The target is CO dehydrogenase/acetyl-CoA synthase complex subunit epsilon: MKAARQIEDASEYANLIQKAKRPLLVLGPLLLKWSLDGKLLIEYALEIARVAAIPVCATETVKGKMTELGVKPDIVYDAVEIVNALKDPAWQGVKKEGNHDLVILFGIRSDLGEQSLSVLKHFAPHLRTMTLCKYYFPNANYSLPNFRKDEQWKAFLESLIDNLKEGG

The starting binder is a nanobody, numbered sequentially along its chain: EVQLVESGGGLVQAGGSLRLSCAASGFTVSDGRMYWYRQAPGKEREWVAAILEDGSIHYADSVKGRFTISRDNSKNTVYLQMNSLKPEDTAVYYCNVGLDYPGYGWESYWGQGTQVTVSS

Co-folded model of the target and the binder:
């Protein structure tokens, strides 16, 4: 019901991530289509996962690119599959340590992303959702604004990575 | 070629109403994620309302019950009906679209903004 809290401060995002007990990063295929200053968005996403030790769910297409980069996702699910798992409170998560308490969506097409977030908001009260996309996602719990310039989005992502290193 | 032009702003007394328009060209409004944002002097740009591709509608808590977003596909225009206006609603109001093309990343376009001033 309540629209996402808009957050422009990367240190606040880092704090929310660091407070999560069982975060999950869900990576979609748009991360393979866009770059910021010659660096693909998947590279930003994988660095976030590495510095914060966040397990990764990826689609098959994203897994292929991850394999090329020398890494593997913790689970390979499409959006429907991961949402169905997440909303089952008995699911033990990708690490078998319990279901996730923070889910971070990055690179999923906006219509599918909003649908996924809406289902989680209504049916998965045990978790919170967050996006790293440059659009505001009202169905998330936490979201970035619609950045006016890609440089602002790049700066946010880099600051987020820096803050996560300091907390780690 | 994507273009958004806001209109309908002005000076209004507290308790009054205004209707903002966002005329779009270069895309069909029902294909986009249409947003209204506002920016008060000295503040960050703040999300106000959204109408998504599937027609679902969302409001910031501060405007819920007072503002109504709508779209008219025949005029390729999005509206923001603002009722029960308060001095705190004083801002430049911006229309924004997010376009998520298949096989391409996120694209975003902003209008020039329209000033709304609510006097006490």
């Amino acid at each position: 019901m309540k629209a996402a809290r808009q957050i422009e401060d990367a240190s606040e995002y880092a704090n929310l991530i660091q407070k999560a007990k069982r975060p999950l990063l869900v990576l979609g295929p748009l991360l393979l289509k866009w770059s910021l200053d010659g660096k693909l968005l998947i590279e930003y996403a994988l660095e976030i996962a590495r510095v914060a030790a966040i397990p990764v769910c990826a689609t098959e297409t994203v897994k292929g690119k991850m394999t090329e980069l020398g890494v593997k996702p913790d689970i390979v699910y499409d959006a429907v599959e991961i949402v169905n798992a997440l909303k089952d409170p008995a699911w033990q998560g990708v690490k078998k340590e319990g279901n996730h308490d923070l889910v971070i969506l990055f690179g999923i097409r906006s219509d599918l992303g909003e649908q996924s977030l809406s289902v989680l908001k209504h049916f998965a009260p045990h978790l919170r959702t967050m996006t790293l996309c440059k659009y505001y996602f009202p169905n998330a719990n936490y979201s970035l604004p619609n950045f006016r310039k890609d440089e602002q989005w790049k700066a946010f992502l880099e600051s987020l990575i820096d803050n996560l290193k300091e907390g780690g | 070629e994507v273009q958004l032009v806001e209109s309908g702003g002005g000076l209004v007394q507290a308790g009054g109403s205004l209707r903002l328009s966002c005329a779009a060209s270069g895309f069909t409004v029902s294909d986009g994620r249409m947003y209204w944002y506002r920016q008060a002097p000295g503040k960050e740009r703040e999300w106000v309302a959204a109408i998504l591709e599937d027609g679902s509608i969302h409001y910031a808590d501060s405007v819920k019950g007072r503002f109504t977003i709508s779209r008219d596909n025949s005029k390729n225009t999005v509206y923001l009906q603002m009722n029960s206006l308060k001095p705190e609603d004083t801002a430049v109001y911006y229309c924004n679209v997010g376009l998520d093309y298949p096989g391409y990343g996120w694209e975003s376009y902003w209008g020039q903004g329209t000033q709304v001033t609510v006097s006490s």

The site centres on the target's K134 to N139 loop, flanked by S110 to E114 and N146 to R148. Binder R33 forms a salt bridge with target E114, and binder R33 and Y35 both hydrogen-bond to the loop's backbone. Effects on binding are read from models of the complex, so structures and outcomes alike are computed rather than measured.

After D to L at position 54 and S to E at position 108, the binder is predicted to bind far more loosely. Binder D54 has no steady contact, while S108 grazes target Y135 and F147. The variant has no reliable pose; a charge beside those rings may be the problem.

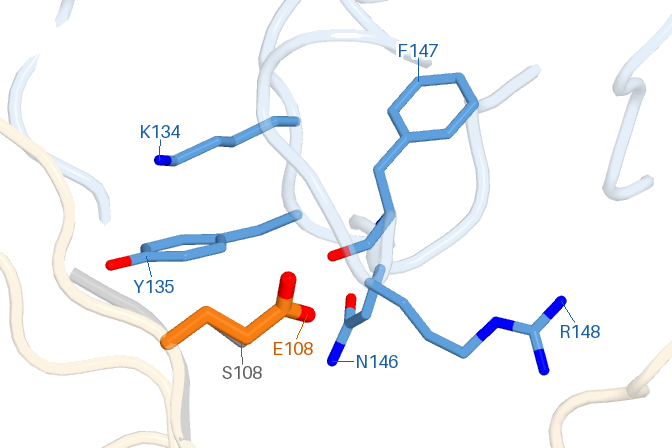
S to E at position 108 near target Y135 and F147, on the earlier pose, with the old side chain gray, the new orange and the target blue. In every panel, a dashed line is a polar contact in that particular model; the text follows the consensus of the predictions, so the two can differ.

H to S at position 58 with D to F at position 100 is expected to make the binder far inferior to the starting design. Binder H58 rests on target P138, and D100 hydrogen-bonds to target S110. Phenylalanine cannot make such side-chain bonds, which may explain why no clear pose emerges.

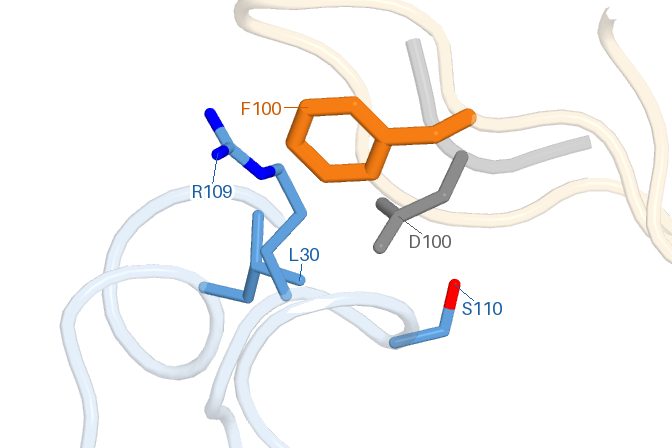
D to F at position 100 near target R109 and S110, on the earlier pose.

With A to L at position 50 and Y to E at position 104, predicted recognition of the target improves, and both changes are kept. Binder A50 has no steady contact, whereas L50 reaches target E114 and P138, plausibly filling a gap. Position 104 loses its faint contact with target L30, K33 and W34. The pose also shifts, and neither change can be credited alone.

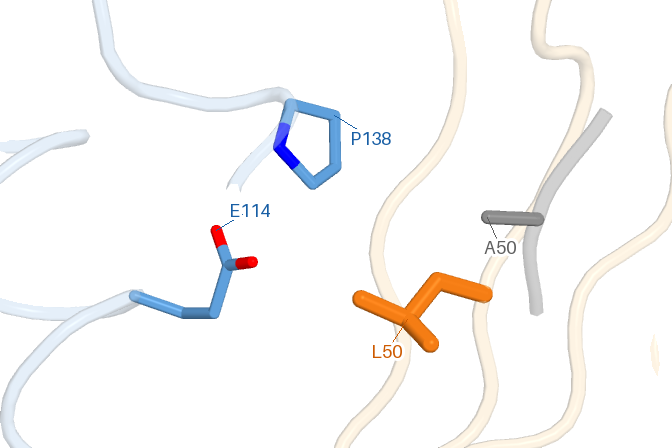
A to L at position 50 beside target E114 and P138.

W to T at position 106 with S to E at position 108 is predicted to destabilize the complex greatly, leaving its pose uncertain. In the best design so far, W106 lies against target K134, Y135 and N146, and S108 pairs backbones with target R148. A second setback involving E108 suggests that glutamate fits poorly there.

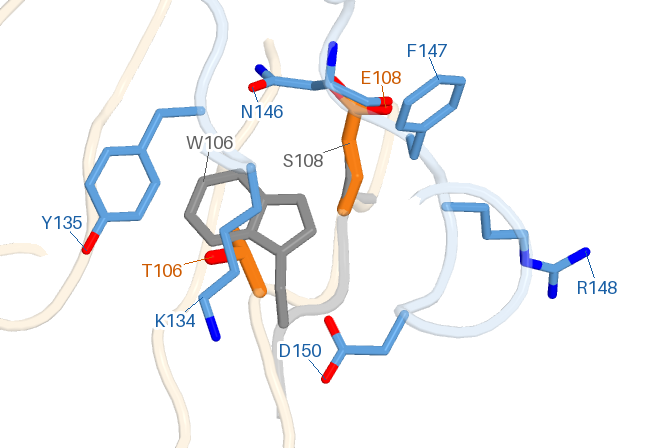
W to T at position 106 and S to E at position 108 near target Y135 and R148, on the earlier pose.

For binding, L to F at position 52 with E to F at position 107 is expected to be very detrimental. Binder L52 touches target D111 and E114, and binder E107 forms a salt bridge with target K149. Added bulk or lost charge could explain the unresolved pose.

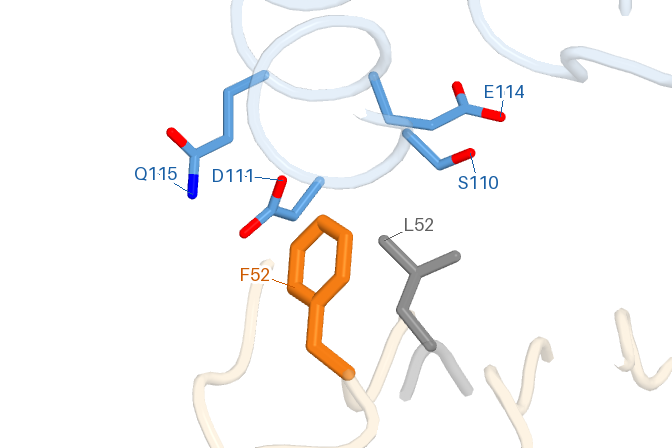
L to F at position 52 near target D111 and E114.

After H to K at position 58 and W to T at position 106, the binder is predicted to bind tighter, and both changes carry forward. Binder K58 keeps the hydrogen bond to target N139 and packs against P138 and N139 instead of E114, perhaps helped by its flexibility. T106 only brushes target K134 and D150, while binder R33 gains packing on target E114 and F137. T106 is thus tolerated here, adding to the suspicion of E108.

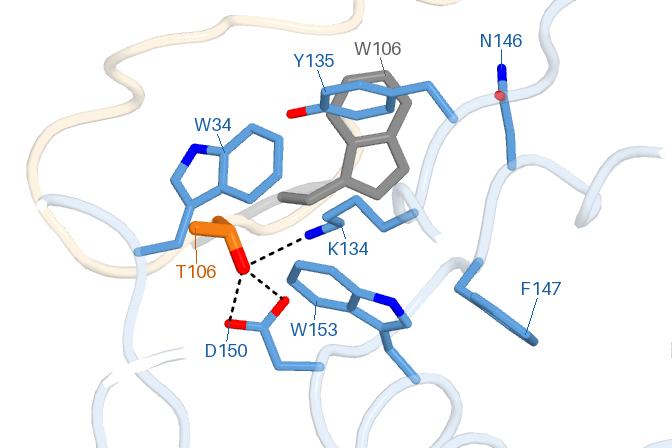
W to T at position 106 near target K134, Y135 and D150.

R to S at position 33 with D to I at position 100 leaves the binder far inferior to the best design so far in modelled binding. Serine cannot replace the salt bridge to target E114, nor isoleucine the side-chain bond to target S110's backbone. Either loss might account for the lack of a dependable pose.

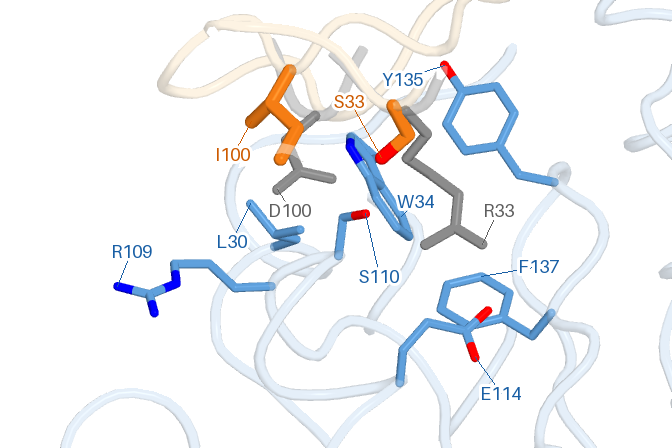
R to S at position 33 and D to I at position 100 near target S110 and E114, on the earlier pose.

With L to Y at position 99 and T to F at position 106, modelled recognition is much poorer. Position 99 keeps its backbone bond to target Y135, and F106 gains packing on target W34, K134, Y135 and W153. However, binder D100 loses its backbone bond to target W34 and binder Y101 leaves target L30, suggesting a costly rearrangement of CDR3.

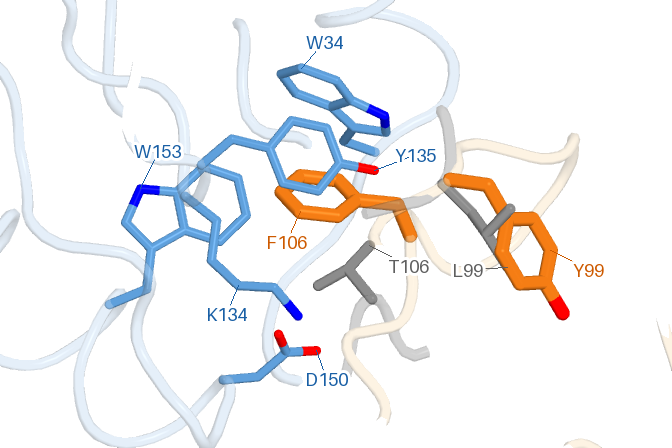
T to F at position 106 and L to Y at position 99 near target W34, Y135 and W153.

Y to I at position 101 with T to Y at position 106 strongly destabilizes the predicted complex. Binder Y101 lies on target L30 and K33, whereas I101 finds no steady partner. Y106 reaches target W34, K134 and Y135, but binder D100 loses hydrogen bonds to target W34 and S110, apparently a poor trade.

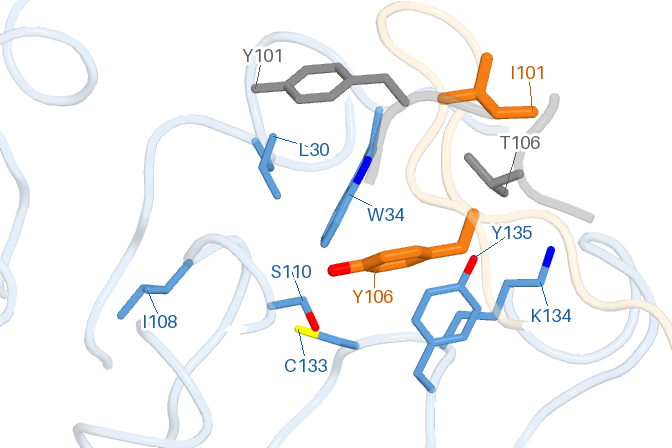
T to Y at position 106 and Y to I at position 101 near target L30, W34 and Y135.

R to E at position 33 with L to G at position 99 is computed to be highly detrimental, with no trustworthy pose. Target E114 would face a like charge in place of its salt-bridge partner, and glycine may loosen the backbone that bonds to target Y135.

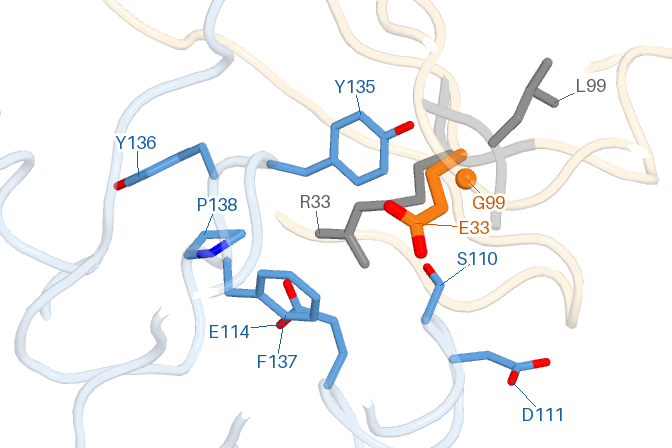
R to E at position 33 and L to G at position 99 near target E114 and Y135, on the earlier pose.

After L to N at position 99 and T to I at position 106, the binder is expected to bind much more loosely. N99 retains the backbone bond to target Y135, and I106 adds packing on target W34 and Y135. Binder D100 again loses its bond to W34, and new contacts with target K33 seem not to compensate.

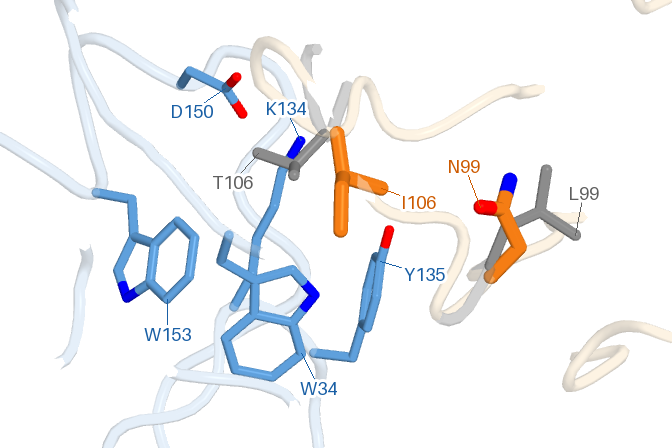
T to I at position 106 and L to N at position 99 near target W34, K134 and Y135.

Y to E at position 35 with L to G at position 52 is predicted to yield a far inferior binder, which cannot be placed reliably. The changes remove a ring lying on target Y136 and N146 and a side chain touching target E114, probably hollowing out the interface.

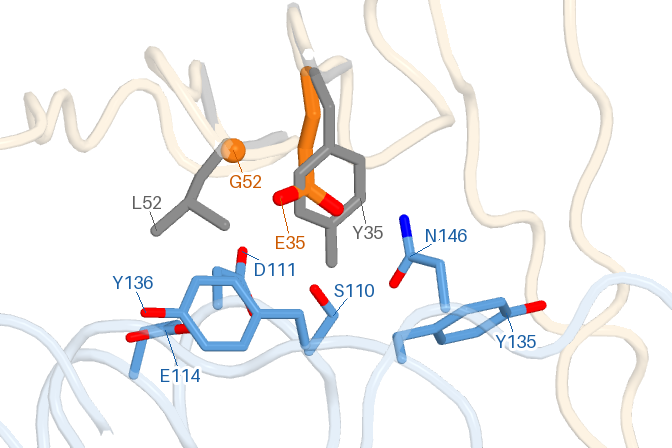
Y to E at position 35 and L to G at position 52 near target E114 and Y136, on the earlier pose.

With L to N at position 52 and L to V at position 99, predicted recognition is far poorer and the pose unclear. Asparagine may pack less well than leucine on target E114, and beta-branched valine may strain the backbone bond to target Y135.

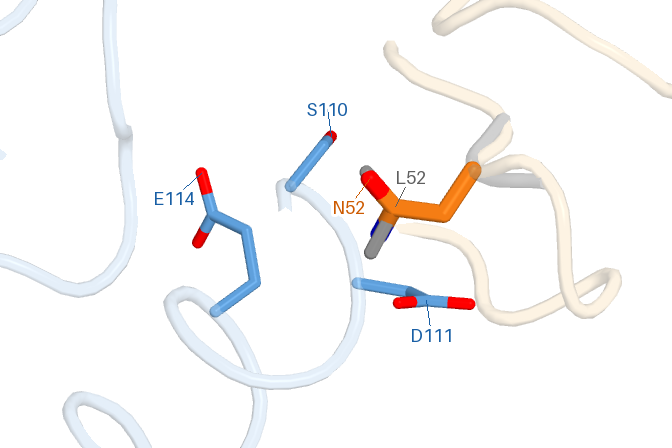
L to N at position 52 near target D111 and E114, on the earlier pose.

T to F at position 106 with E to D at position 107 leaves the modelled complex about as stable, and neither change is kept. F106 packs against target K134. D107 turns a glancing contact into packing on target K149 and a bond to D150's backbone, though the nearby like charge may offset these gains.

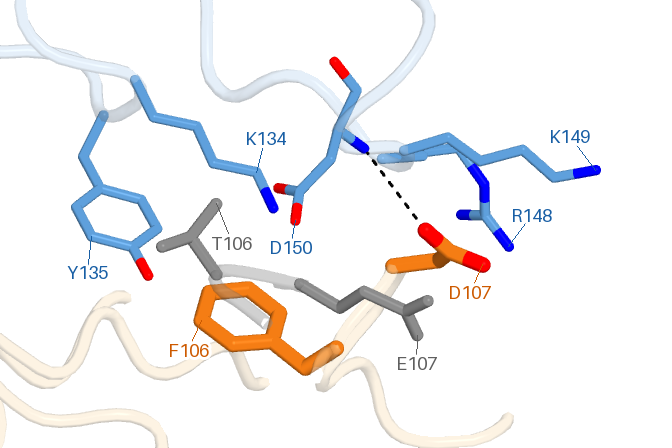
T to F at position 106 and E to D at position 107 near target K134, K149 and D150, with the old binder on the new pose.

R to Y at position 33 with G to Q at position 105 is expected to be severely detrimental, giving no settled pose. Binder G105 has no steady contact, so the lost salt bridge to target E114 is the likelier cause.

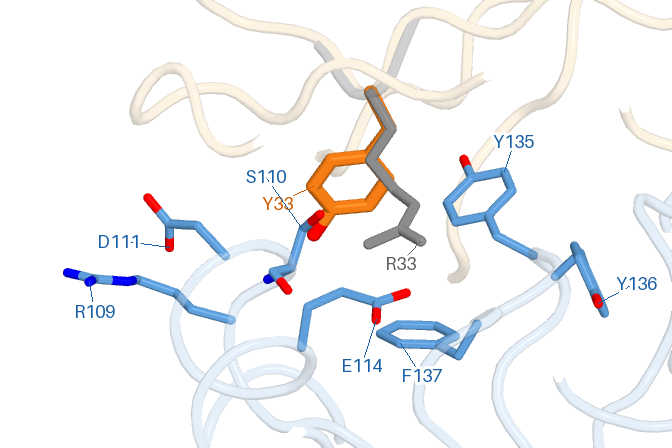
R to Y at position 33 near target E114 and Y136, on the earlier pose.

After R to K at position 33 and G to S at position 98, computed binding is far looser, and the pose is doubtful. Lysine keeps the charge but may not span target S110, E114 and Y136 as arginine's forked head does. Serine could also crowd target Y135, which binder G98 just grazes.

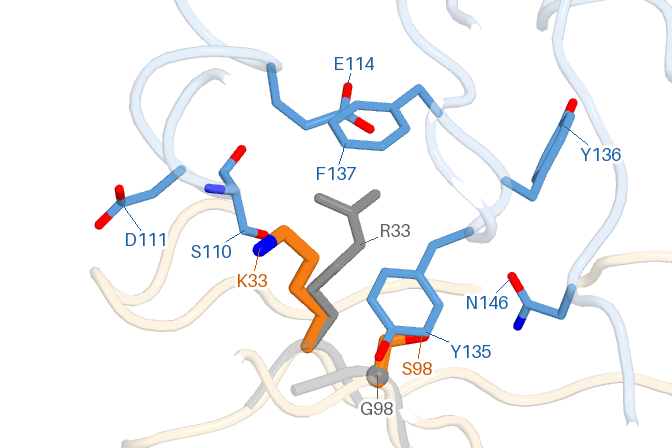
R to K at position 33 and G to S at position 98 near target E114 and Y135, on the earlier pose.

G to Y at position 98 with T to W at position 106 is expected to make the binder far inferior, with no convincing pose. Earlier designs accommodate W106, so suspicion falls on a ring replacing glycine beside target Y135.

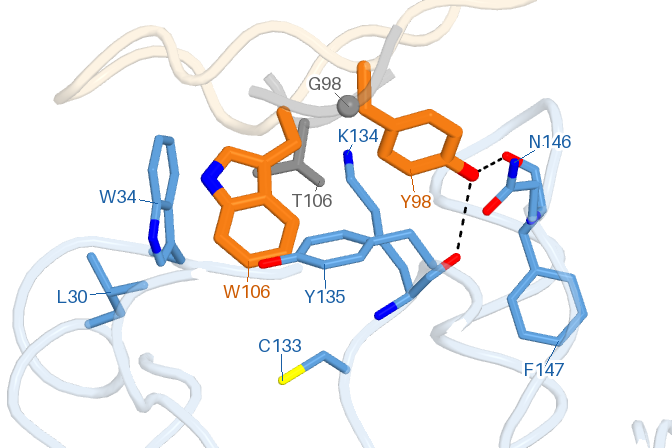
T to W at position 106 and G to Y at position 98 near target K134 and Y135.

With Y to W at position 35 and N to T at position 96, computed recognition is much poorer and the pose undetermined. Binder Y35 hydrogen-bonds to target Y136's backbone, and binder N96 to target N146. Tryptophan lacks the hydroxyl, and threonine may be too short to reach.

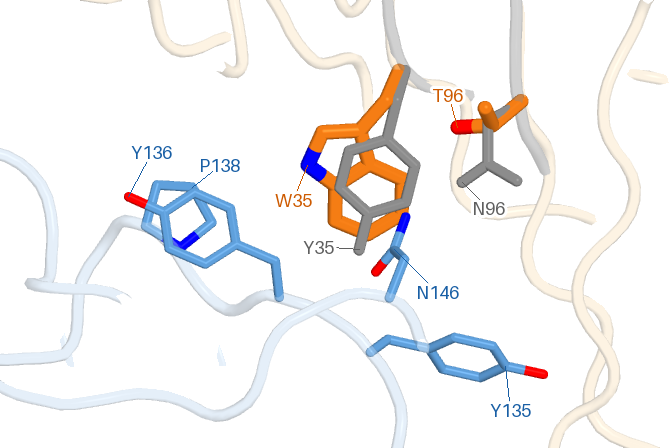
Y to W at position 35 and N to T at position 96 near target Y136 and N146, on the earlier pose.

The best design overall carries L50, K58, E104 and T106 and is predicted to bind far better than the start, with a confidently modelled interface: EVQLVESGGGLVQAGGSLRLSCAASGFTVSDGRMYWYRQAPGKEREWVALILEDGSIKYADSVKGRFTISRDNSKNTVYLQMNSLKPEDTAVYYCNVGLDYPGEGTESYWGQGTQVTVSS

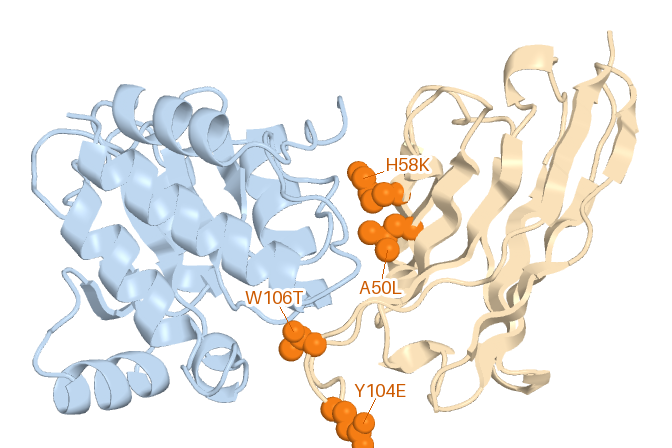
The whole final complex, with the target pale blue, the binder pale orange and the changed side chains as orange spheres.

Against this target, the predictions favor a binder with arginine at 33 to pair with target E114, tyrosine at 35 to bond to target Y136's backbone, and asparagine at 96 for target N146. Around these, they favor leucines at 50 and 52 against target P138 and E114, and lysine at 58 beside target N139. In CDR3 they favor keeping G98, L99, D100 and Y101, while a small threonine suffices at 106.

They disfavor replacing binder R33, placing glutamate at 108, and gaining packing at 106 at the expense of D100's hold on target W34 and S110. Because all changes come in pairs, each single-position preference remains an inference.